Biochemist: The target is a bacterial type II toxin-antitoxin system PemK/MazF family toxin: MPIREHPPQGSIVCVDYSTGFQKPEMVKTRLAIVLSPKMTSRPHLCTIVPLSLTAPSNPMPFNKLISIPFQLPQSWGQHERWIKGDMINAVGFHRINLLRLGKNKAGKRIYQYQALPDSLFKIVRQCALHGIGLSILTKHL

The starting minibinder is: DDDDDDDDDDDDDDEALDKRIEDAIFRALINTVYVRQAPQFQDNEEYRRRGKEDLRESIEGLKKEVKNSDDAEVKDAVSDVADLMEAVIEEN

Modelled complex:
Amino acid sequence: MPIREHPPQGSIVCVDYSTGFQKPEMVKTRLAIVLSPKMTSRPHLCTIVPLSLTAPSNPMPFNKLISIPFQLPQSWGQHERWIKGDMINAVGFHRINLLRLGKNKAGKRIYQYQALPDSLFKIVRQCALHGIGLSILTKHL
Amino acid sequence: DDDDDDDDDDDDDDEALDKRIEDAIFRALINTVYVRQAPQFQDNEEYRRRGKEDLRESIEGLKKEVKNSDDAEVKDAVSDVADLMEAVIEEN
């Protein structure tokens, strides 16, 4: 189910690139890090940085391997993933799904809302700056 | 006098300024992405106009915060980035 509310900044979501995207853009469904905070001037939009299991053939400063330090759904089981800072996108909520972890004892759905720790989120922000050609600013993050 | 001698007294003020500059950079980054890459901006004139306004505001905020920095390299980098971001506004 696509989200109706902006997810927490720094959390991980699933983004559906299957419609309207073509290689070399991101395609298929991917995990992504929520980069933007909620912004009332941008209803129903969220800026994300995608993650990939596939190592880049020529790693650049906007590529960094990280290990996600919290629970993921079994279907997304590998925790080591490459940040793709050059593939930043503002996407509509209709493309975004929360990661479902299962149900609690009361039968309610549990979703992953944890944000990356500040140290990892700083790495994400640095990759993003590199990805849009603003590398000189990364020493100030 | 020695250039290294007063770092302990001013660290909290410098850290607060550095944090505000960092936040201003991040805000400008987010708004640049919205202006350049959000398909809804191309299909919605109000979102395009609002996006440009928000990016312009974030550039001015970044310039204002960096004005108080004594780091010439940061001031120069922000000036260059502001020029690039203004070009993004003109292109979109």
């Amino acid at each position: 189910m696509p989200i109706r509310e902006h997810p927490p900044q720094g959390s991980i979501v699933c983004v559906d690139y299957s419609t309207g995207f073509q290689k070399p853009e991101m395609v298929k469904t991917r995990l992504a890090i929520v980069l933007s905070p909620k912004m009332t001037s941008r209803p129903h939009l969220c800026t994300i940085v995608p993650l990939s299991l596939t190592a880049p053939s020529n790693p650049m400063p906007f590529n960094k391997l990280i290990s996600i330090p919290f629970q993921l759904p079994q279907s997304w089981g590998q925790h080591e993933r490459w940040i793709k800072g050059d593939m930043i996108n503002a996407v509509g909520f209709h493309r975004i799904n929360l990661l479902r972890l299962g149900k609690n004892k009361a039968g309610k759905r549990i979703y992953q809302y944890q944000a990356l720790p500040d140290s990892l989120f700083k790495i994400v922000r640095q990759c993003a700056l590199h990805g849009i050609g603003l590398s000189i600013l990364t020493k100030h993050l | 006098d020695d250039d290294d001698d007063d770092d302990d007294d001013d660290d909290d003020d410098d850290e607060a300024l550095d944090k505000r500059i960092e936040d201003a950079i991040f805000r400008a980054l987010i708004n640049t992405v919205y202006v350049r890459q959000a398909p809804q901006f191309q299909d919605n004139e109000e979102y395009r106009r609002r996006g440009k306004e928000d990016l312009r505001e974030s550039i001015e905020g970044l310039k204002k915060e960096v004005k108080n920095s004594d780091d010439a390299e940061v001031k120069d980098a922000v000036s260059d980035v502001a020029d690039l971001m203004e070009a993004v506004i003109e292109e979109n």

Structural biologist: Every structure and effect here is a computed prediction, unconfirmed by experiment.

Biochemist: Is the E22R/R50A candidate predicted to bind less or more avidly than the start?

Structural biologist: Far more avidly, making it the running best. Position 22, in the binder's first helix, gives up a salt bridge to target R125 but still touches L141. In the second helix, A50 drops a faint contact with target S41. These contacts don't explain the gain.

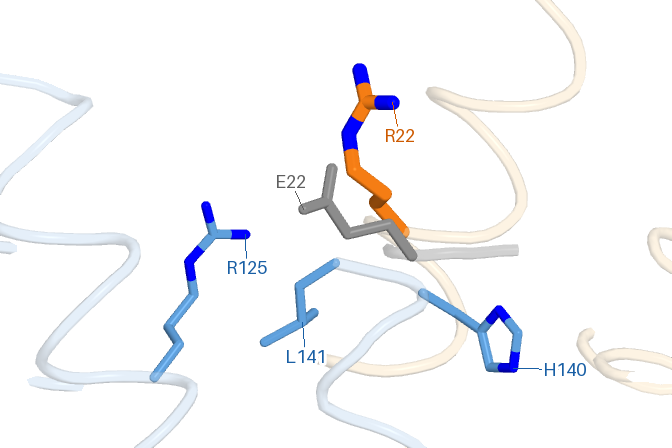
E22R near target R125, H140 and L141, with the old side chain gray, the new orange and target residues blue. In every panel, a dashed line is a polar contact in that particular model; only those that persist from model to model count as bonds in the text.

Biochemist: What is the predicted verdict on R22L/I30W/M85F?

Structural biologist: Very unfavourable. L22 trades target L141 for R125, W30 trades M39 for P37, and F85 leaves L134. Binder I25 also loses target L129, L137 and H140, so the added bulk may unseat the first helix.

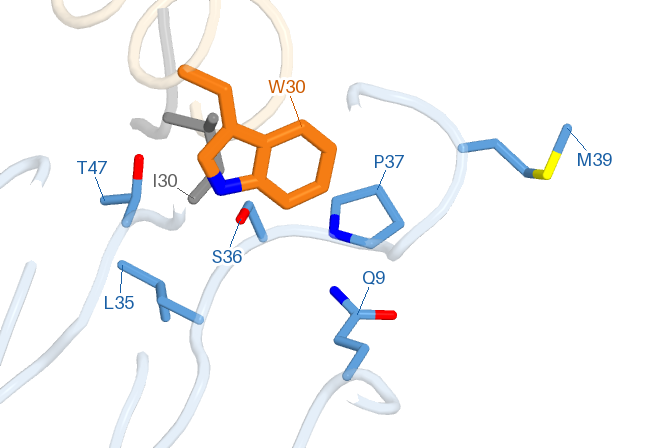
I30W near target L35, S36, P37, M39 and T47.

Biochemist: Is L29I/A77G modelled as stronger or weaker?

Structural biologist: Much weaker. Branching near the backbone, I29 keeps target L129 and I132 but misses A128. In the third helix, G77 only grazes target I136, and glycine may also loosen that helix.

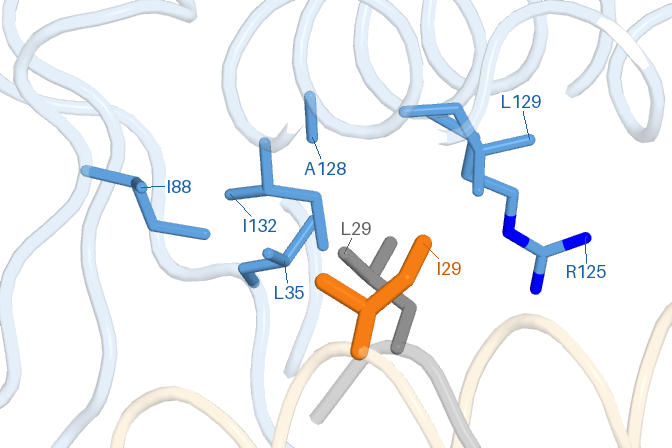
L29I near target A128, L129 and I132.

Biochemist: Should L29N/N31F bind less or more avidly?

Structural biologist: Far less, with no reliable complex predicted. Asparagine probably suits L29's greasy site poorly, and phenylalanine cannot reproduce N31's hydrogen bond to target R42.

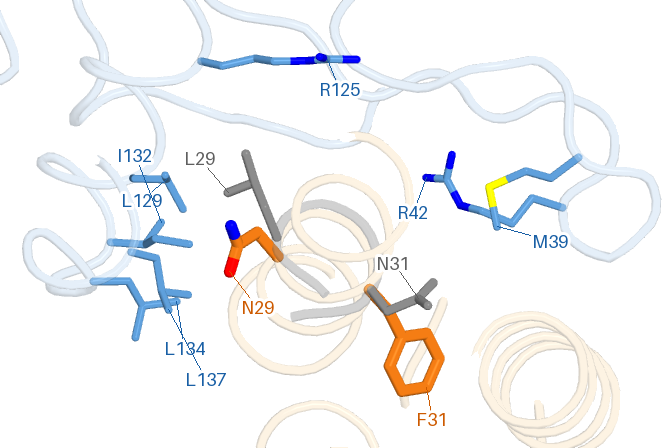
L29N/N31F with target R42, L129 and I132.

Biochemist: How do the predictions judge N31D/G51A?

Structural biologist: Neutral; binding is about flat, so the running best stands. D31 turns the hydrogen bond with target R42 into a salt bridge, while A51 loses glycine's faint touch on that arginine. The effects might offset each other.

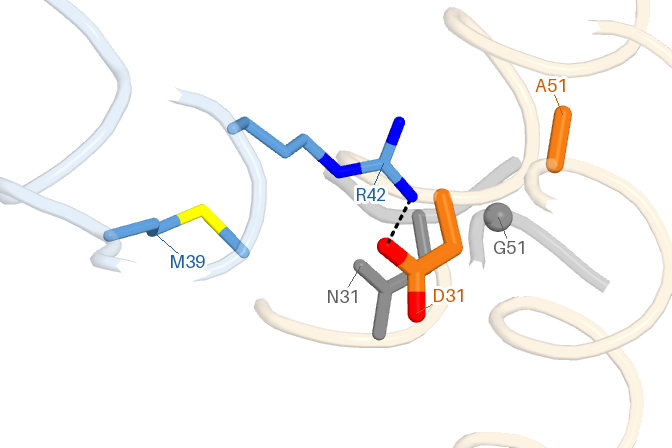
N31D/G51A near target M39 and R42.

Biochemist: Stronger or weaker predicted binding for F26T/R27Q/L55M?

Structural biologist: Stronger, and all three carry forward. T26 gives up the ring's contacts with target L35 and F121 but hydrogen-bonds to R125. Q27 brushes target P37 and M39, while M55 stays off the interface. Binder L29 now reaches target L35, perhaps using the vacated space, though no single substitution can take the credit.

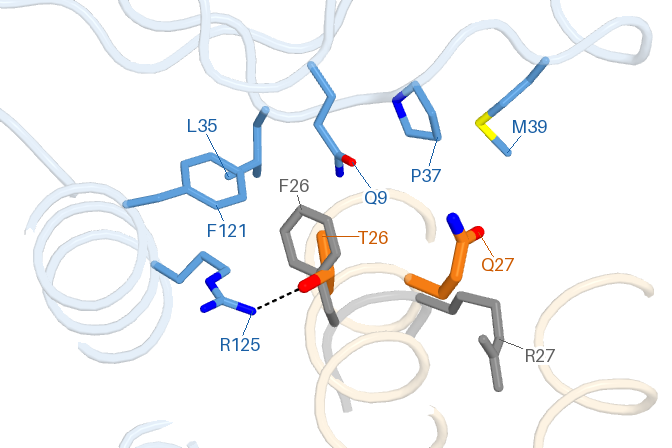
F26T/R27Q near target L35, P37, M39, F121 and R125.

Biochemist: Is Q37E expected to bind less or more avidly?

Structural biologist: About equally, and it is not kept. Q37, in the first helix, hydrogen-bonds to target N89 and the A90 backbone, whereas glutamate only skims I88 and N89. Those bonds apparently add little.

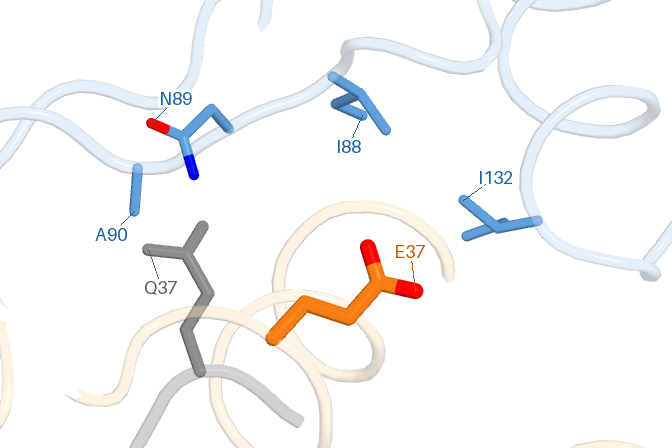
Q37E near target I88, N89 and A90.

Biochemist: What is the computed verdict on L29E?

Structural biologist: Unfavourable; binding goes down. Leucine nestles among target L35, I88, A128, L129 and I132. Glutamate finds a hydrogen bond to the L129 backbone but loses I88 and A128. Burying a charge among nonpolar residues probably costs more than that bond repays.

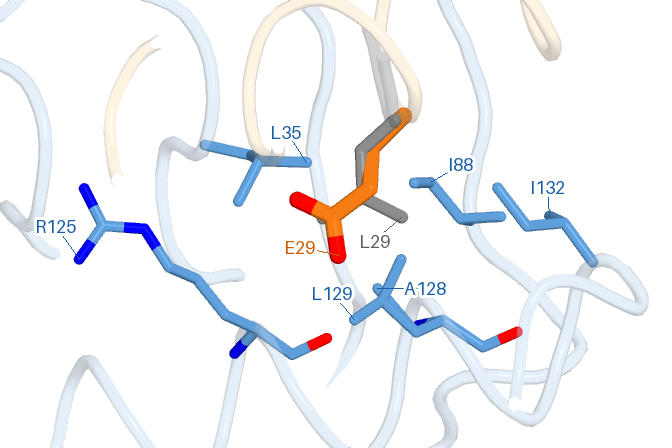
L29E among target L35, I88, A128, L129 and I132.

Biochemist: Does A28S/L29S/D80N come out stronger or weaker in the predictions?

Structural biologist: Much weaker, without a trustworthy binding pose. A28 has no stable target contact to lose, but serine is small and polar for L29's site. In the third helix, N80 lacks the charge for D80's salt bridge to target K139. Either loss could matter.

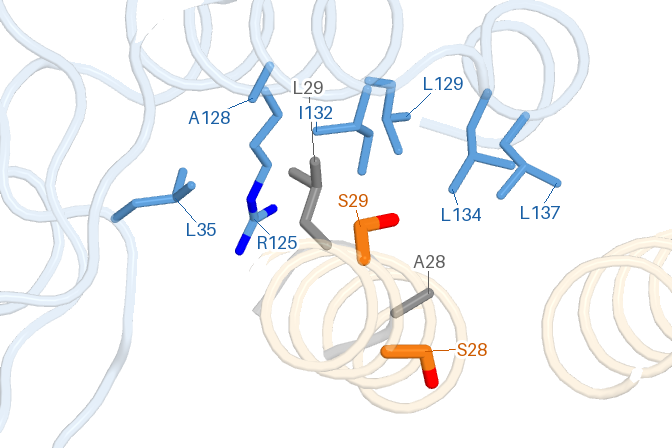
L29S/A28S near target L35, A128, L129 and I132.

Biochemist: Less or more avid predicted binding with I21T/D80E?

Structural biologist: Far less avid. T21 loses a light touch on target H140. E80 keeps the K139 salt bridge and H140 hydrogen bond, but no longer lies snugly against H140. Such modest changes don't fully explain the drop.

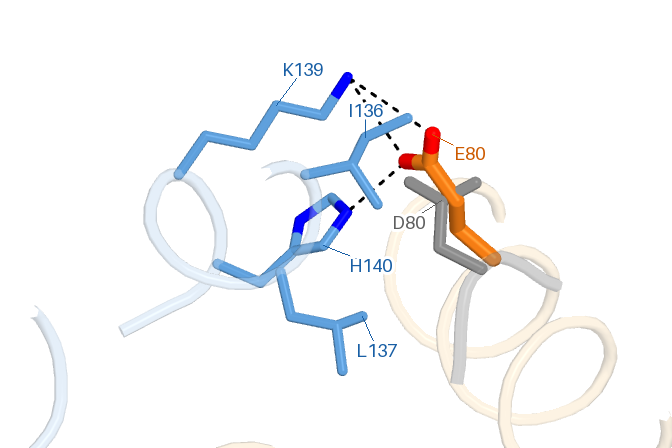
D80E near target I136, K139 and H140.

Biochemist: What verdict do the predictions give R36A/Q37V/D80L?

Structural biologist: Strongly unfavourable. A36 loses arginine's hydrogen bond to the target's I132 backbone, V37 leaves N89 and A90 for I132, and L80 swaps its bonds to K139 and H140 for contact with L137. Since Q37E loses its hydrogen bonds harmlessly, I suspect positions 36 and 80 more.

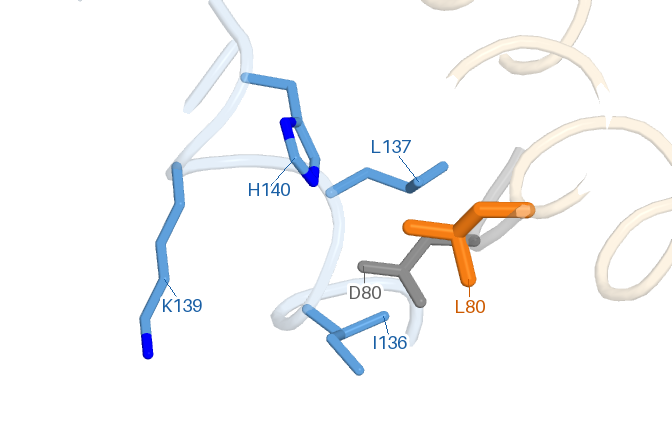
D80L near target I136, L137, K139 and H140.

Biochemist: Is N31F/R36H predicted to be stronger or weaker?

Structural biologist: Much weaker. Neither new residue holds a target contact, so the hydrogen bonds to R42 and the I132 backbone vanish. Binder D54 also loses its salt bridge to R42. Histidine may be too short to replace arginine, and phenylalanine offers R42 no oxygen.

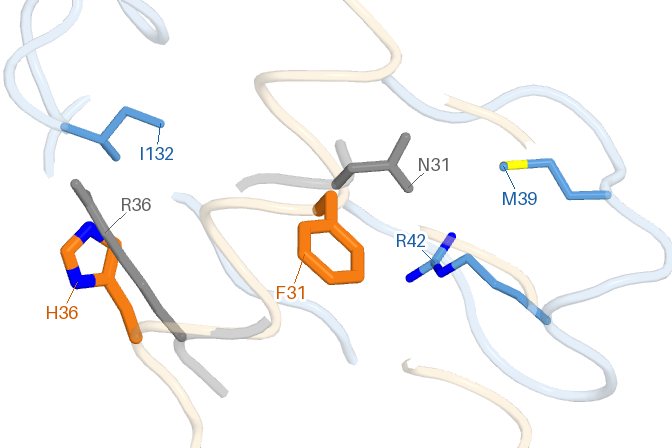
N31F/R36H near target M39, R42 and I132.

Biochemist: Should R22W/T26I/Y34R bind less or more avidly?

Structural biologist: Far less, as modelled. W22 adds contacts with target K122 and R125, and I26 reaches L35 and F121 but cannot hydrogen-bond to R125. Y34 rests against target R42 and L45, whereas R34 brings positive charge beside R42. Repulsion could explain why binder N31 and D54 both lose that arginine.

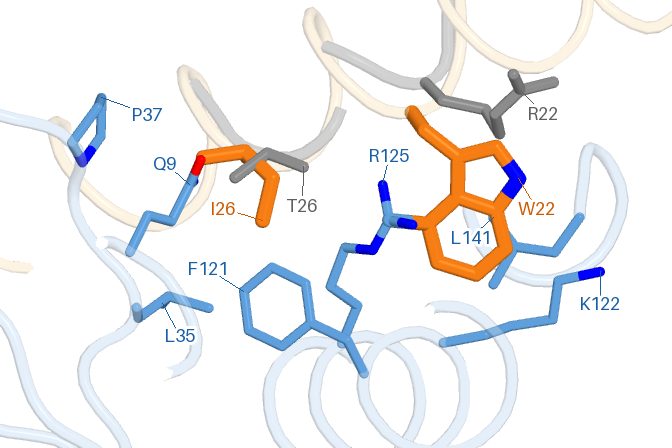
T26I/R22W near target L35, F121, K122, R125 and L141.

Biochemist: And the computed verdict on R22E/A77V?

Structural biologist: Very unfavourable. E22 touches target L141 without regaining its original salt bridge to R125. V77 still meets target H140, but binder D80 loses its close fit against I136 and H140, so valine may crowd this corner.

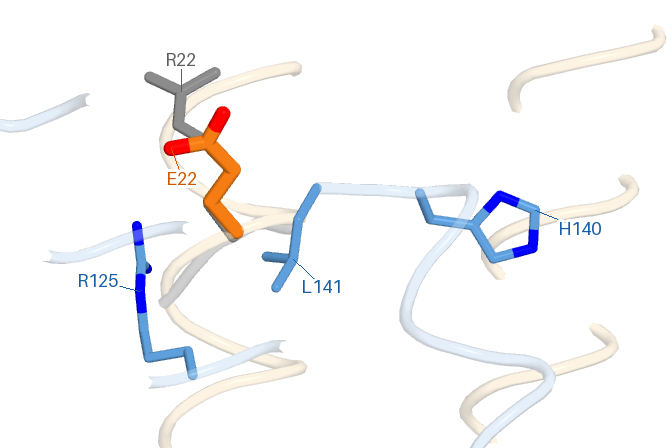
R22E near target R125, H140 and L141.

Biochemist: Stronger or weaker modelled binding for I25M?

Structural biologist: Weaker. Methionine keeps target L137, H140 and L141 but loses L129, and the binder shifts, bringing its R22 near the like-charged target R125. Isoleucine's compact branch seems to seat the first helix better.

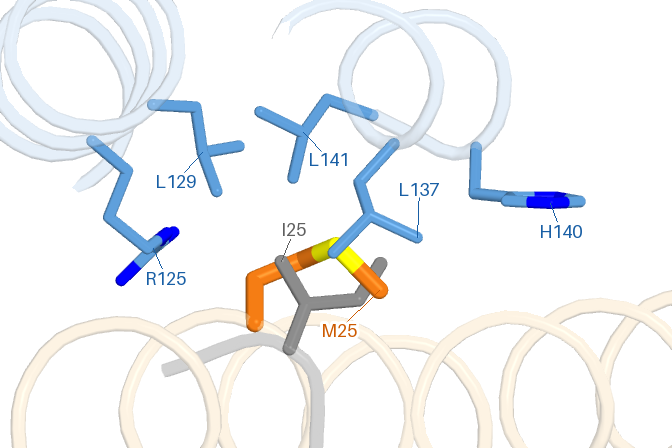
I25M near target L129, L137, H140 and L141.

Biochemist: Is N31D alone predicted to bind less or more avidly?

Structural biologist: More avidly, so it is kept. A salt bridge again replaces the hydrogen bond to target R42, plausibly a better match for that positive charge. The earlier neutral result may reflect G51A or the absence of F26T/R27Q/L55M.

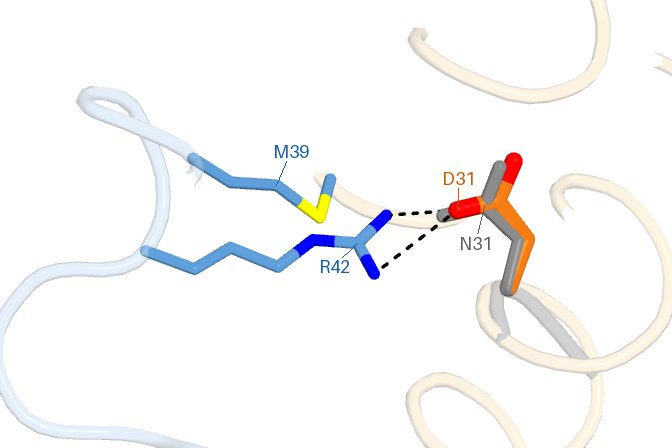
N31D near target M39 and R42.

Biochemist: Which design is best overall?

Structural biologist: That last candidate, carrying E22R/F26T/R27Q/N31D/R50A/L55M, has a confidently modelled interface and far stronger predicted binding than the start: DDDDDDDDDDDDDDEALDKRIRDAITQALIDTVYVRQAPQFQDNEEYRRAGKEDMRESIEGLKKEVKNSDDAEVKDAVSDVADLMEAVIEEN

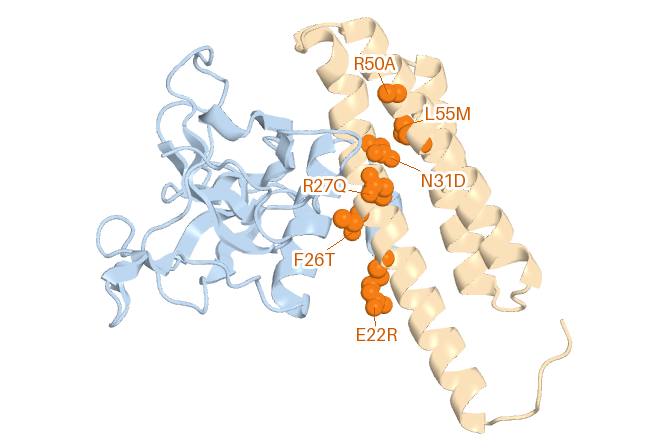
The final complex, with the target pale blue, the binder pale orange and side chains differing from the start as orange spheres.

Biochemist: What does this target want from a binder?

Structural biologist: The predictions favour a nonpolar core on the first helix, with binder I25 and L29 against the target's patch around L129, I132 and L137. Around target R42, they favour acidic D31 and D54, with Y34 alongside. Binder Q37 appears more tolerant of change.

Other preferences rest on combined substitutions and are less certain: R22 beside target L141, a small hydrogen-bonding T26 at R125, R36 reaching the I132 backbone, and A77 and D80 facing the K139–H140 region. The predictions argue against polar residues at binder position 29, methionine at 25, bulky rings at 30 or 31, and positive charge beside target R42.